The target is an EthD domain-containing protein from a gammaproteobacterium, and the sequence shown may be a single domain of it.

Target sequence: MAKYLFLAFTNPRSAAQEDEFNQWYTQNHVVDVLNVPGFVSARRFRLAPAQFPLADQAHTLRYLALYEMETDDPAATLREVVARVGTADMQYINAFDMDTLQASLFEEIMPLVQAREVQRPPRT

Starting design, an 88-residue minibinder: EKYKAKTYDMTLGFFVLQLFKLNEDGSSEMVVFIRQPLETEEEKENAELMLELVKKLGKEISEEGLQKIIDVAKEKGMDVNDFNKDKR

This is the structural model for those sequences.
Amino acid sequence: MAKYLFLAFTNPRSAAQEDEFNQWYTQNHVVDVLNVPGFVSARRFRLAPAQFPLADQAHTLRYLALYEMETDDPAATLREVVARVGTADMQYINAFDMDTLQASLFEEIMPLVQAREVQRPPRT
Amino acid sequence: EKYKAKTYDMTLGFFVLQLFKLNEDGSSEMVVFIRQPLETEEEKENAELMLELVKKLGKEISEEGLQKIIDVAKEKGMDVNDFNKDKR
């Protein structure tokens, strides 16, 4: 099976709903996504204050859900997610801003490499 | 009340249509989610009919226009989730 990252960049609908958004996302939404066959792990991140200065980019989406996905048919796996949106299997709340959601699927082209596996001896 | 429609590329093999309520502060809230597979010619024809209806209704959709979209989608057998209809 091929390995992918499914990345969902999101915002809460308002600042007042941010805590509700985060609680729901971590406790409910992540589980609903992982219940779709082909999803194997999830982590969540918030946009950090420190950003890489050598890239000219706007940062309008403050949250990232990172899912590992393993499937022989990524289109079919994503179709199942779409089929579940808004149903009992994947309910959404008002605190989630669906209008600004951005998502991308990335295919693995290099296996996980740990820093300790490639560390060079110190140079004199 | 004013609404907008958001449509997507159908290359995934699904027709998706979202309707958002437009708030005065510039924010929006999804109120309707419509979806259908694109496996049969009838399904493809229904999706094209919905896209044409949305195009005809324009960038700012009235309450009456929103209800028409919902009614046509249901008539064609599409999966319709209508969130917060009691608040409209």
């Amino acid at each position: 099976m091929a390995k992918y990252l499914f990345l969902a960049f999101t915002n809460p609908r308002s600042a007042a709903q941010e805590d509700e958004f985060n609680q729901w996302y971590t406790q409910n939404h992540v589980v609903d996504v992982l219940n779709v066959p082909g999803f194997v792990s999830a982590r969540r991140f918030r946009l950090a204050p420190a950003q890489f200065p050598l890239a000219d980019q706007a940062h309008t989406l403050r949250y990232l859900a990172l899912y590992e996905m393993e499937t022989d048919d990524p289109a079919a796996t994503l179709r199942e997610v779409v089929a579940r949106v808004g149903t009992a299997d994947m309910q959404y709340i008002n605190a989630f801003d669906m209008d600004t959601l951005q998502a991308s699927l990335f295919e693995e082209i290099m296996p996980l490499v740990q820093a300790r596996e490639v560390q060079r001896p110190p140079r004199t | 009340e004013k609404y907008k429609a958001k449509t997507y590329d159908m290359t995934l093999g699904f027709f998706v249509l979202q309707l958002f309520k437009l708030n005065e502060d510039g924010s929006s809230e999804m109120v309707v989610f419509i979806r259908q597979p694109l496996e049969t010619e009838e399904e493809k024809e229904n999706a094209e009919l919905m896209l044409e209806l949305v195009k005809k209704l324009g960038k700012e959709i009235s309450e009456e226009g929103l209800q028409k979209i919902i009614d046509v989608a249901k008539e064609k057998g599409m999966d319709v989730n209508d969130f917060n209809k009691d608040k409209r």

The site on the target combines the helical residues Ala75, Leu78, Arg79, Val82, Ala83, Met98 and Asp99 with the loop residues Arg13, Val85, Gly86, Thr87 and Asn94. All structures and binding outcomes here come from computation, and none has been measured. Each trial mutates the binder and is compared with the reference, the best design so far, which at first is the starting design.

What does K4N, in the binder's first strand, do to binding?

Prediction: The mutation is predicted to be strongly deleterious. Lys4 forms a salt bridge with the target's Asp99, and with asparagine the binder has no reliable placement. A shorter, uncharged side chain probably cannot replace that pairing.

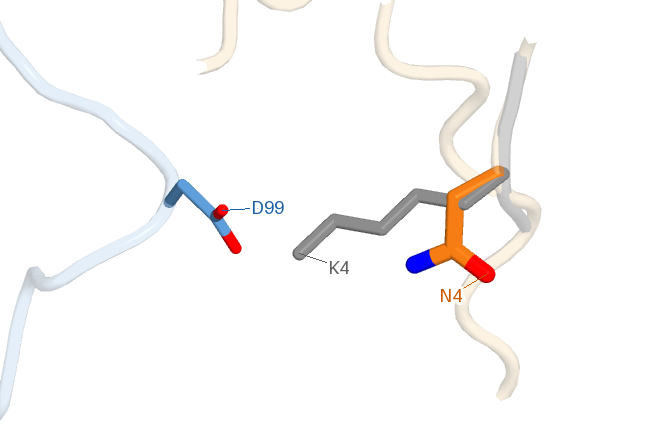
K4N, laid onto the reference pose near Asp99, with the old side chain gray, the new one orange and target residues blue. Dashes in these pictures mark polar contacts in a single prediction; a bond that most other predictions lack is treated as absent in the text.

How does S27V+F33M, in the third strand, fare?

Prediction: This pair is predicted to be deleterious. In the reference, Ser27 only grazes the target's Arg13, while Phe33 packs against its Val85. The mutant's pose is uncertain. Losing the ring may matter, but the effects of the two mutations cannot be separated.

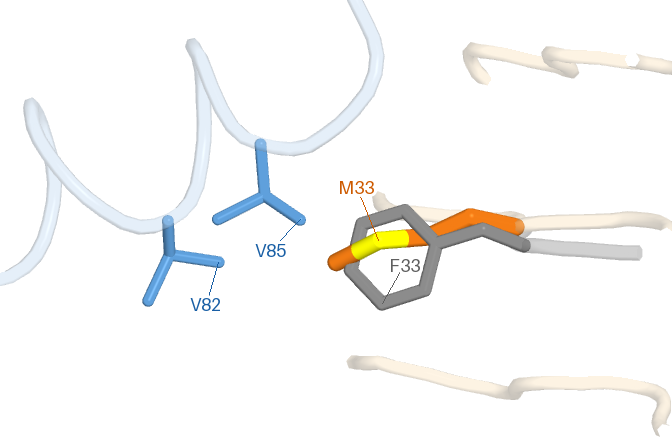
F33M beside the target's Val82 and Val85.

Can leucine stand in for phenylalanine in the second strand, as in F20L?

Prediction: A strongly deleterious effect is predicted. Phe20 rests on the target's Met98 and Asp99, whereas the leucine variant finds no dependable binding position. Leucine is also hydrophobic, so the ring's size or flat shape seems to matter.

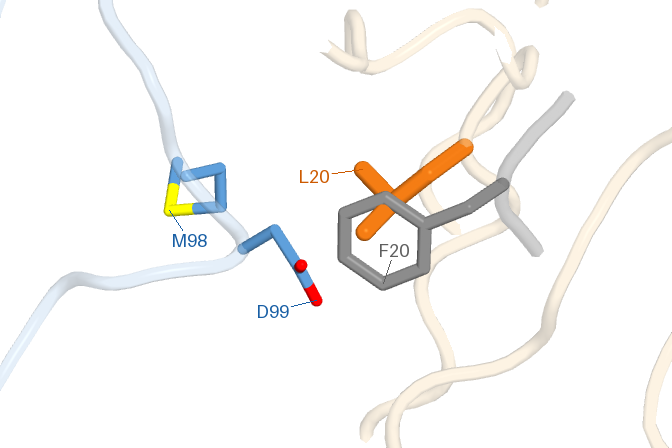
F20L beside the target's Met98 and Asp99.

What follows from L12Y+F14H, which changes a loop and the second strand?

Prediction: Together they are predicted to be strongly deleterious. Leu12 packs against the target's Ala75, Leu78 and Arg79, and its backbone hydrogen-bonds to Arg79. Phe14 covers the target's Arg79, Val82 and Ala83. The mutant cannot be placed with confidence, perhaps because rings bearing polar groups suit this largely nonpolar helical surface poorly, though either mutation could be responsible.

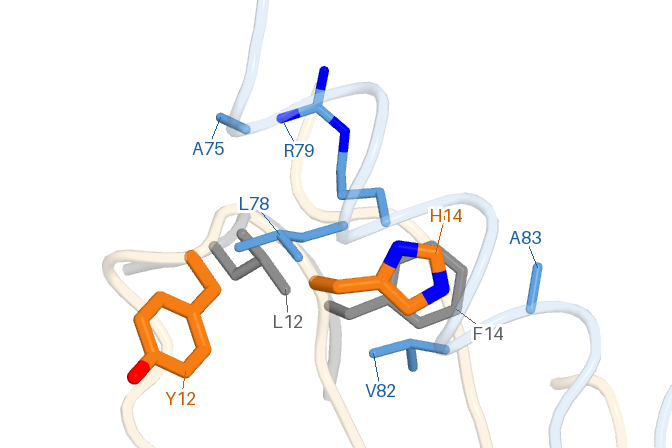
L12Y+F14H with the target's Ala75, Leu78, Arg79, Val82 and Ala83.

What happens with K4N+R35H, in the first and third strands?

Prediction: The combination is predicted to be strongly deleterious, and its pose is unreliable. It removes Lys4's salt bridge along with Arg35, which packs on the target's Ala83 and hydrogen-bonds to the backbone of Val82, Ala83 and Val85. Histidine lacks arginine's reach, but K4N is already damaging alone, so this says little about position 35.

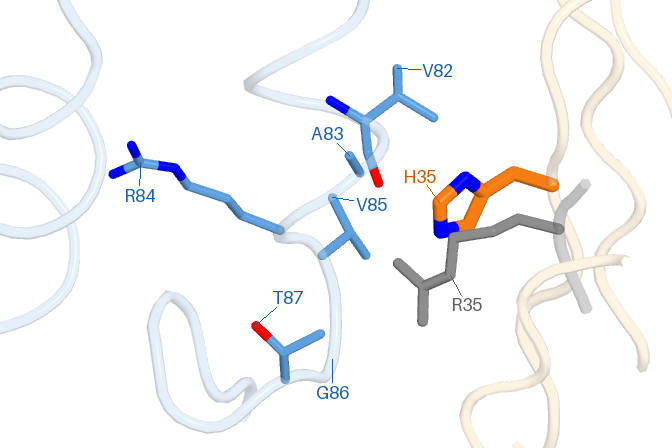
R35H beside the target's stretch from Val82 to Thr87.

How does the second strand take a flexible side chain in place of a ring, with F14M?

Prediction: The mutation is predicted to be beneficial. Met14 keeps the packing on the target's Arg79 and Val82 and gives up Phe14's contact with Ala83. The contacts alone do not explain the gain, although methionine may adapt more easily to the helix surface. The design with F14M becomes the reference.

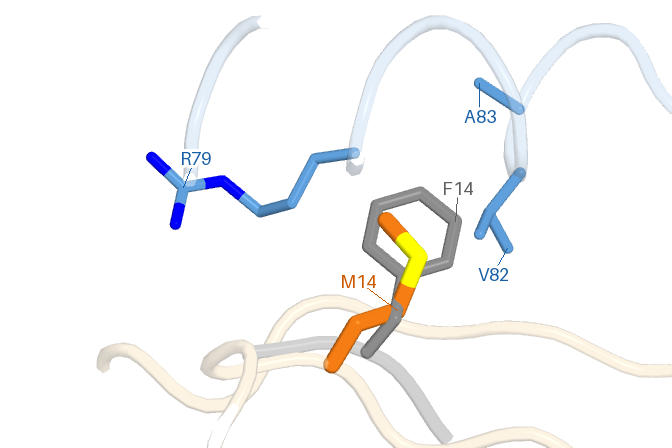
F14M with the target's Arg79, Val82 and Ala83.

What does K4A do in this new setting?

Prediction: Alanine here is predicted to be strongly deleterious. Ala4 makes no lasting contact with the target, so the salt bridge to Asp99 is gone. The binder's Lys6 also loses its salt bridge to Asp99, and Leu12 stops packing on the target's Arg79. Taken with K4N, this suggests that the long, positive side chain helps seat the wider interface.

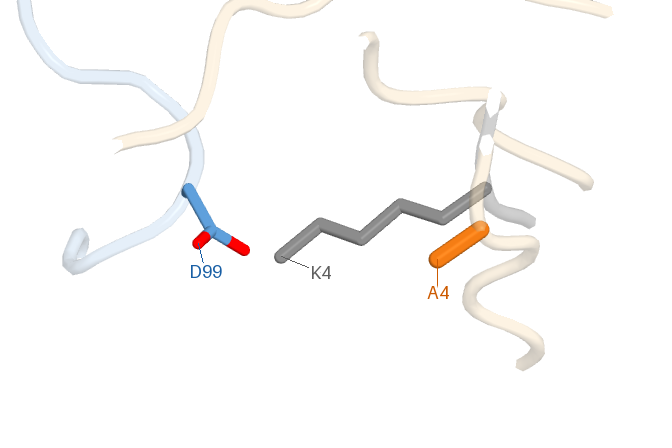
K4A near the target's Asp99.

Where does L12I+F33Y, in the loop and third strand, leave the design?

Prediction: A beneficial effect is predicted for the pair. Like leucine, Ile12 packs on the target's Ala75, Leu78 and Arg79 and keeps the backbone hydrogen bond to Arg79. Tyr33 still packs on the target's Val85, but trades Phe33's packing on Val82 for a hydrogen bond to that residue's backbone, which its hydroxyl makes possible. Meanwhile, the binder's Arg35 loses its bond to that same backbone and its packing on Ala83, and the binder's Glu29 stops packing on Arg13. This trial cannot apportion the credit, and both mutations join F14M in the reference.

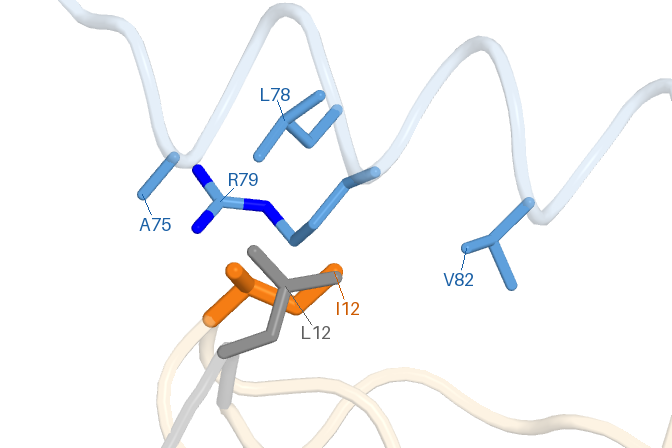
L12I with the target's Ala75, Leu78, Arg79 and Val82.

How do two tyrosines in the third strand, S28Y+M30Y, affect binding?

Prediction: They are predicted to be strongly deleterious. Ser28 hydrogen-bonds to the target's Asp99 and, through its backbone, to Arg13. Tyr28 loses these bonds and simply leans on Asp99, while Tyr30 packs on the target's Met98 as Met30 does. The lost bonds are a plausible cause, though added bulk at position 30 could contribute.

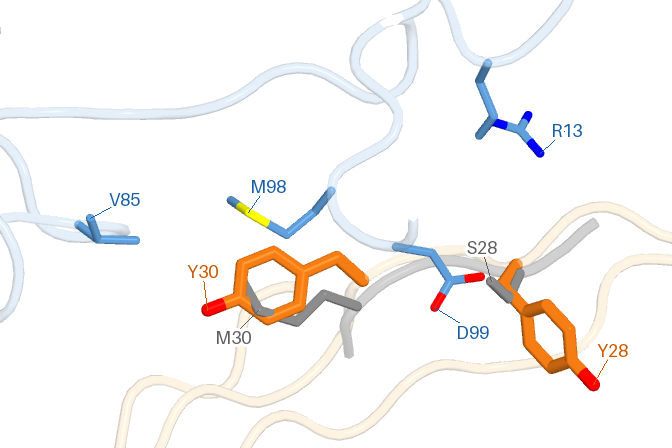
S28Y+M30Y among the target's Arg13, Val85, Met98 and Asp99.

What about S28H+E29M, in the same strand?

Prediction: The predicted effect is strongly deleterious. His28 retains serine's hydrogen bonds to the target's Arg13 and Asp99 and adds packing on Asp99. Met29, like Glu29, hardly reaches the target's Arg13 and Asn94. These contacts do not account for the decline, and neither mutation can be singled out.

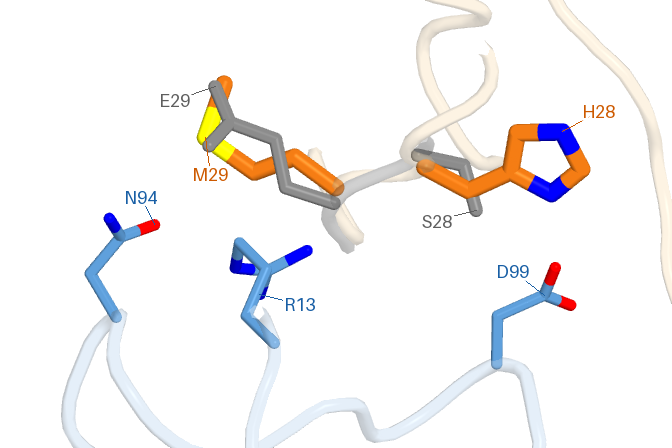
S28H+E29M with the target's Arg13, Asn94 and Asp99.

What is the effect of S28E on its own?

Prediction: Glutamate is predicted to be strongly deleterious, leaving no trustworthy pose. It would put a negative charge where Ser28 bonds to the target's negative Asp99. Charge cannot explain the tyrosine and histidine variants, however. All three replacements are larger than serine, which suggests limited room, although only this one is tested alone.

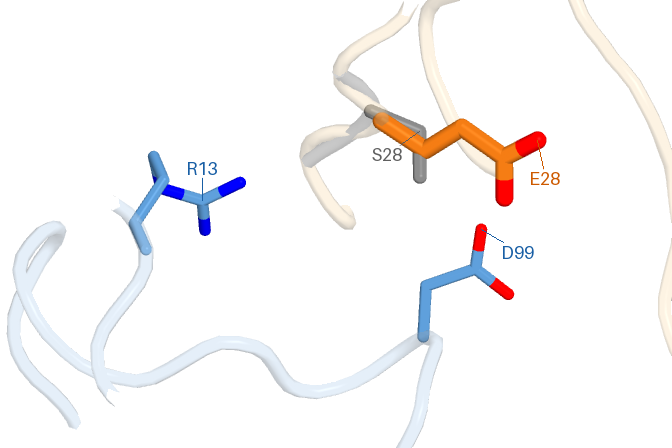
S28E, laid onto the reference pose near the target's Arg13 and Asp99.

Does trimming one carbon from the loop, with I12V, make a difference?

Prediction: The change is predicted to be deleterious. Val12 touches the same target residues, Ala75, Leu78 and Arg79, and keeps the backbone hydrogen bond. The smaller side chain may fill the space between them less completely.

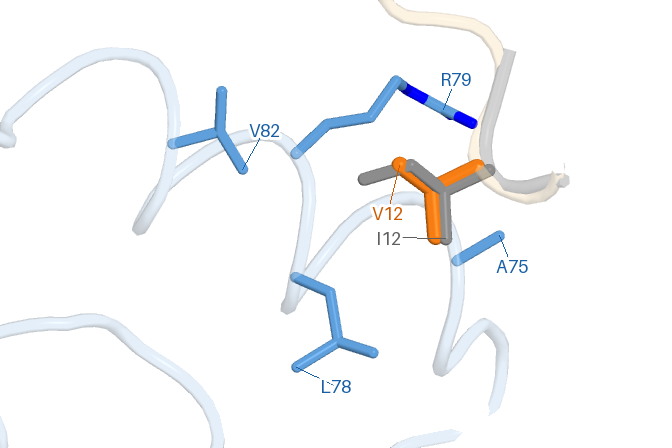
I12V with the target's Ala75, Leu78, Arg79 and Val82.

What happens when I12L restores the original residue?

Prediction: The reversal is predicted to be deleterious. Leu12 keeps isoleucine's contacts, but the binder's Met14 no longer packs on the target's Val82. Since Tyr33 stays in place, this trial shows that isoleucine has a predicted advantage of its own. Valine shares its branching and leucine its size, so the fit seems to need both features.

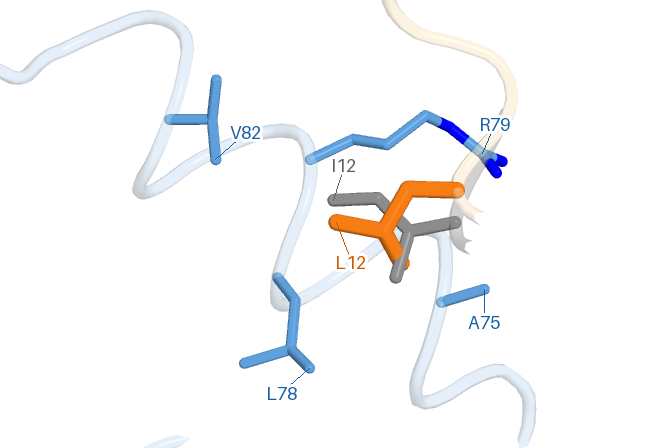
I12L with the target's Ala75, Leu78, Arg79 and Val82.

How does the second strand respond to V16Y?

Prediction: A strongly deleterious outcome is predicted. Val16 makes only glancing contact with the target's Val82, yet with tyrosine the binder has no convincing position on the target. A light contact need not mean spare room, and the large ring may crowd the interface.

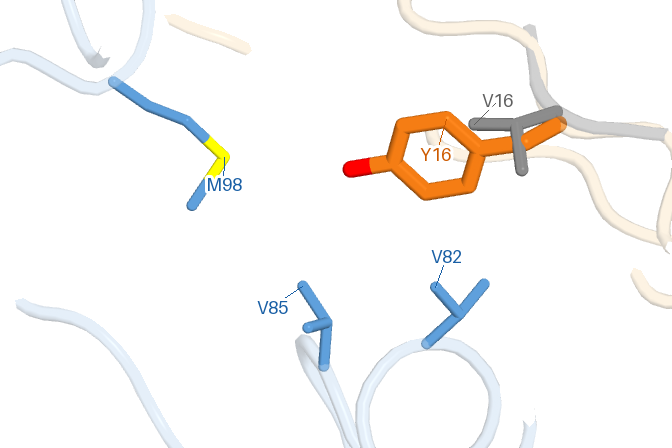
V16Y near the target's Val82, Val85 and Met98.

What comes of F20L+F83V, in the second strand and a distant loop of the binder?

Prediction: This pairing is predicted to be strongly deleterious, with no dependable pose. It removes the Phe20 ring from the target's Met98 and Asp99, and the Phe83 ring from its Gly86. Because F20L is damaging alone in the starting design, the cost of F83V remains unknown.

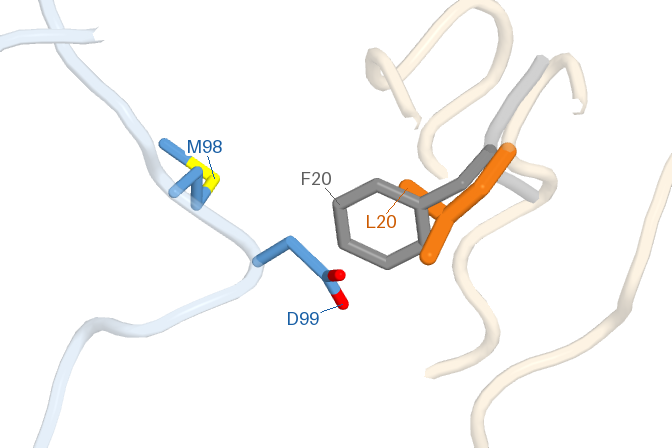
F20L beside the target's Met98 and Asp99.

How does a positive charge fare at position 20, with F20K?

Prediction: Lysine is predicted to be strongly deleterious. It could in principle pair with the target's Asp99, but no credible pose emerges. As with leucine, the likely problem is the loss of a broad ring lying over Met98 and Asp99.

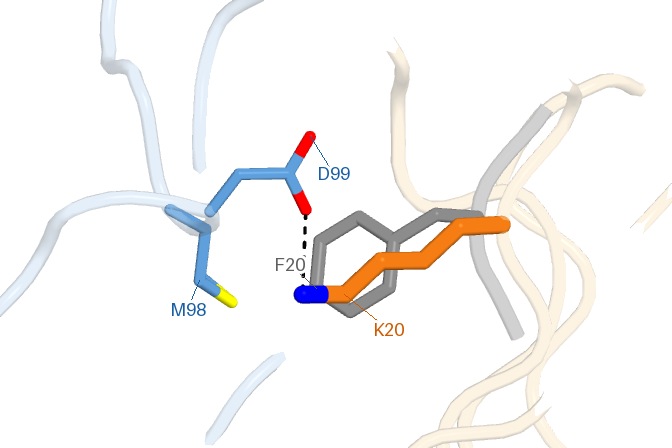
F20K beside the target's Met98 and Asp99.

What does K6R+Q18L, in the first and second strands, bring?

Prediction: The two together are predicted to be strongly deleterious. Arg6 keeps lysine's salt bridge to the target's Asp99 and its hydrogen bond to that residue's backbone, and adds packing there. Leu18 packs on the target's Met98, which Gln18 only brushes. The binder's Arg35 also gains packing on Ala83 and a hydrogen bond to the Val85 backbone. The contacts do not explain this result, a reminder that adding them need not improve predicted binding.

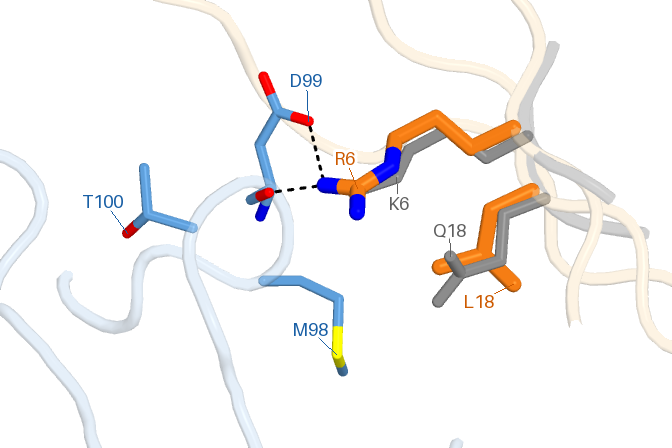
K6R+Q18L with the target's Met98, Asp99 and Thr100.

What does a small polar residue do at position 20, as in F20N?

Prediction: The mutation is predicted to be strongly deleterious. Asn20 hydrogen-bonds to the target's Asp99 but loses the ring's packing on Met98 and Asp99. The binder's Lys6 loses its salt bridge and gains a bond to the Met98 backbone. Tyr33 gives up its bond to the Val82 backbone, while Arg35 regains its own and packs on Ala83. With the leucine and lysine results, this shifting suggests that the ring holds the interface in register.

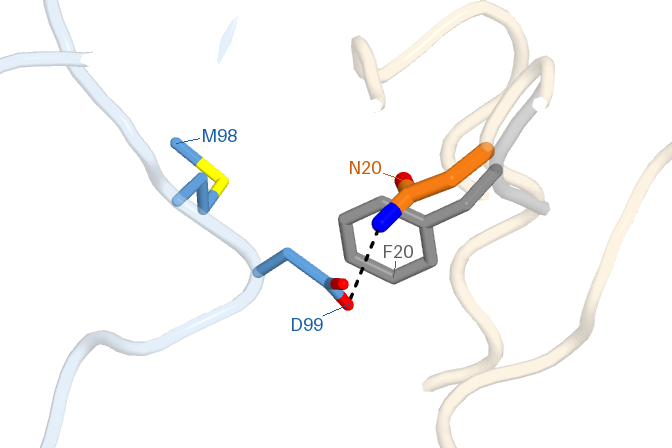
F20N beside the target's Met98 and Asp99.

How does N81I, in the fourth strand, change the picture?

Prediction: Isoleucine here is predicted to be beneficial. Asn81 hydrogen-bonds to the backbone of the target's Gly86, whereas Ile81 packs against that residue, as the binder's Phe83 does. Glycine has no side chain, so a nonpolar group can lie close to its backbone, which may be worth more than a hydrogen bond that competes with water. N81I is carried into the reference.

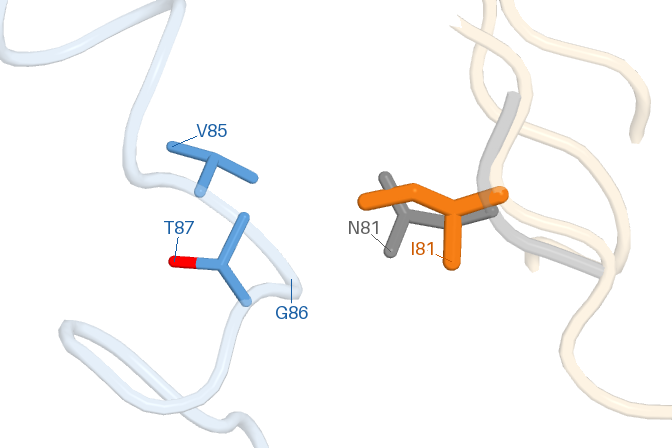
N81I with the target's Val85, Gly86 and Thr87.

The best design overall carries L12I+F14M+F33Y+N81I. It is predicted to bind far better than the starting design, and its interface is modelled with confidence.

Final design: EKYKAKTYDMTIGMFVLQLFKLNEDGSSEMVVYIRQPLETEEEKENAELMLELVKKLGKEISEEGLQKIIDVAKEKGMDVIDFNKDKR

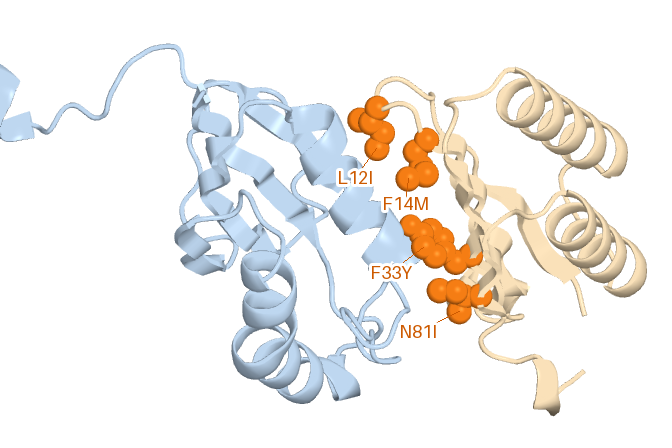
The whole final complex, with the target pale blue, the binder pale orange and the side chains that differ from the start as orange spheres.

Around the target's Met98 and Asp99, the predictions favor keeping the binder's original arrangement. Lys4 and Lys6 supply positive charge to Asp99, the small Ser28 hydrogen-bonds to Asp99 and Arg13, the Phe20 ring covers Met98 and Asp99, and Met30 packs on Met98. The clearest things to avoid are a short, uncharged residue at position 4, leucine, lysine or asparagine at 20, and glutamate or probably any bulky residue at 28.

Along the target's helix from Ala75 to Ala83, the predictions favor closely fitted nonpolar side chains: isoleucine over leucine or valine at binder position 12, methionine over phenylalanine at 14, and valine over tyrosine at 16. Tyr33 and Arg35 offer hydrogen bonds to the backbone at the end of that helix, although neither is tested alone. Over the target's Gly86, the predictions favor hydrophobic packing from Ile81, alongside Phe83. Throughout the site, they favor side chains of suitable size and shape over those that merely add contacts.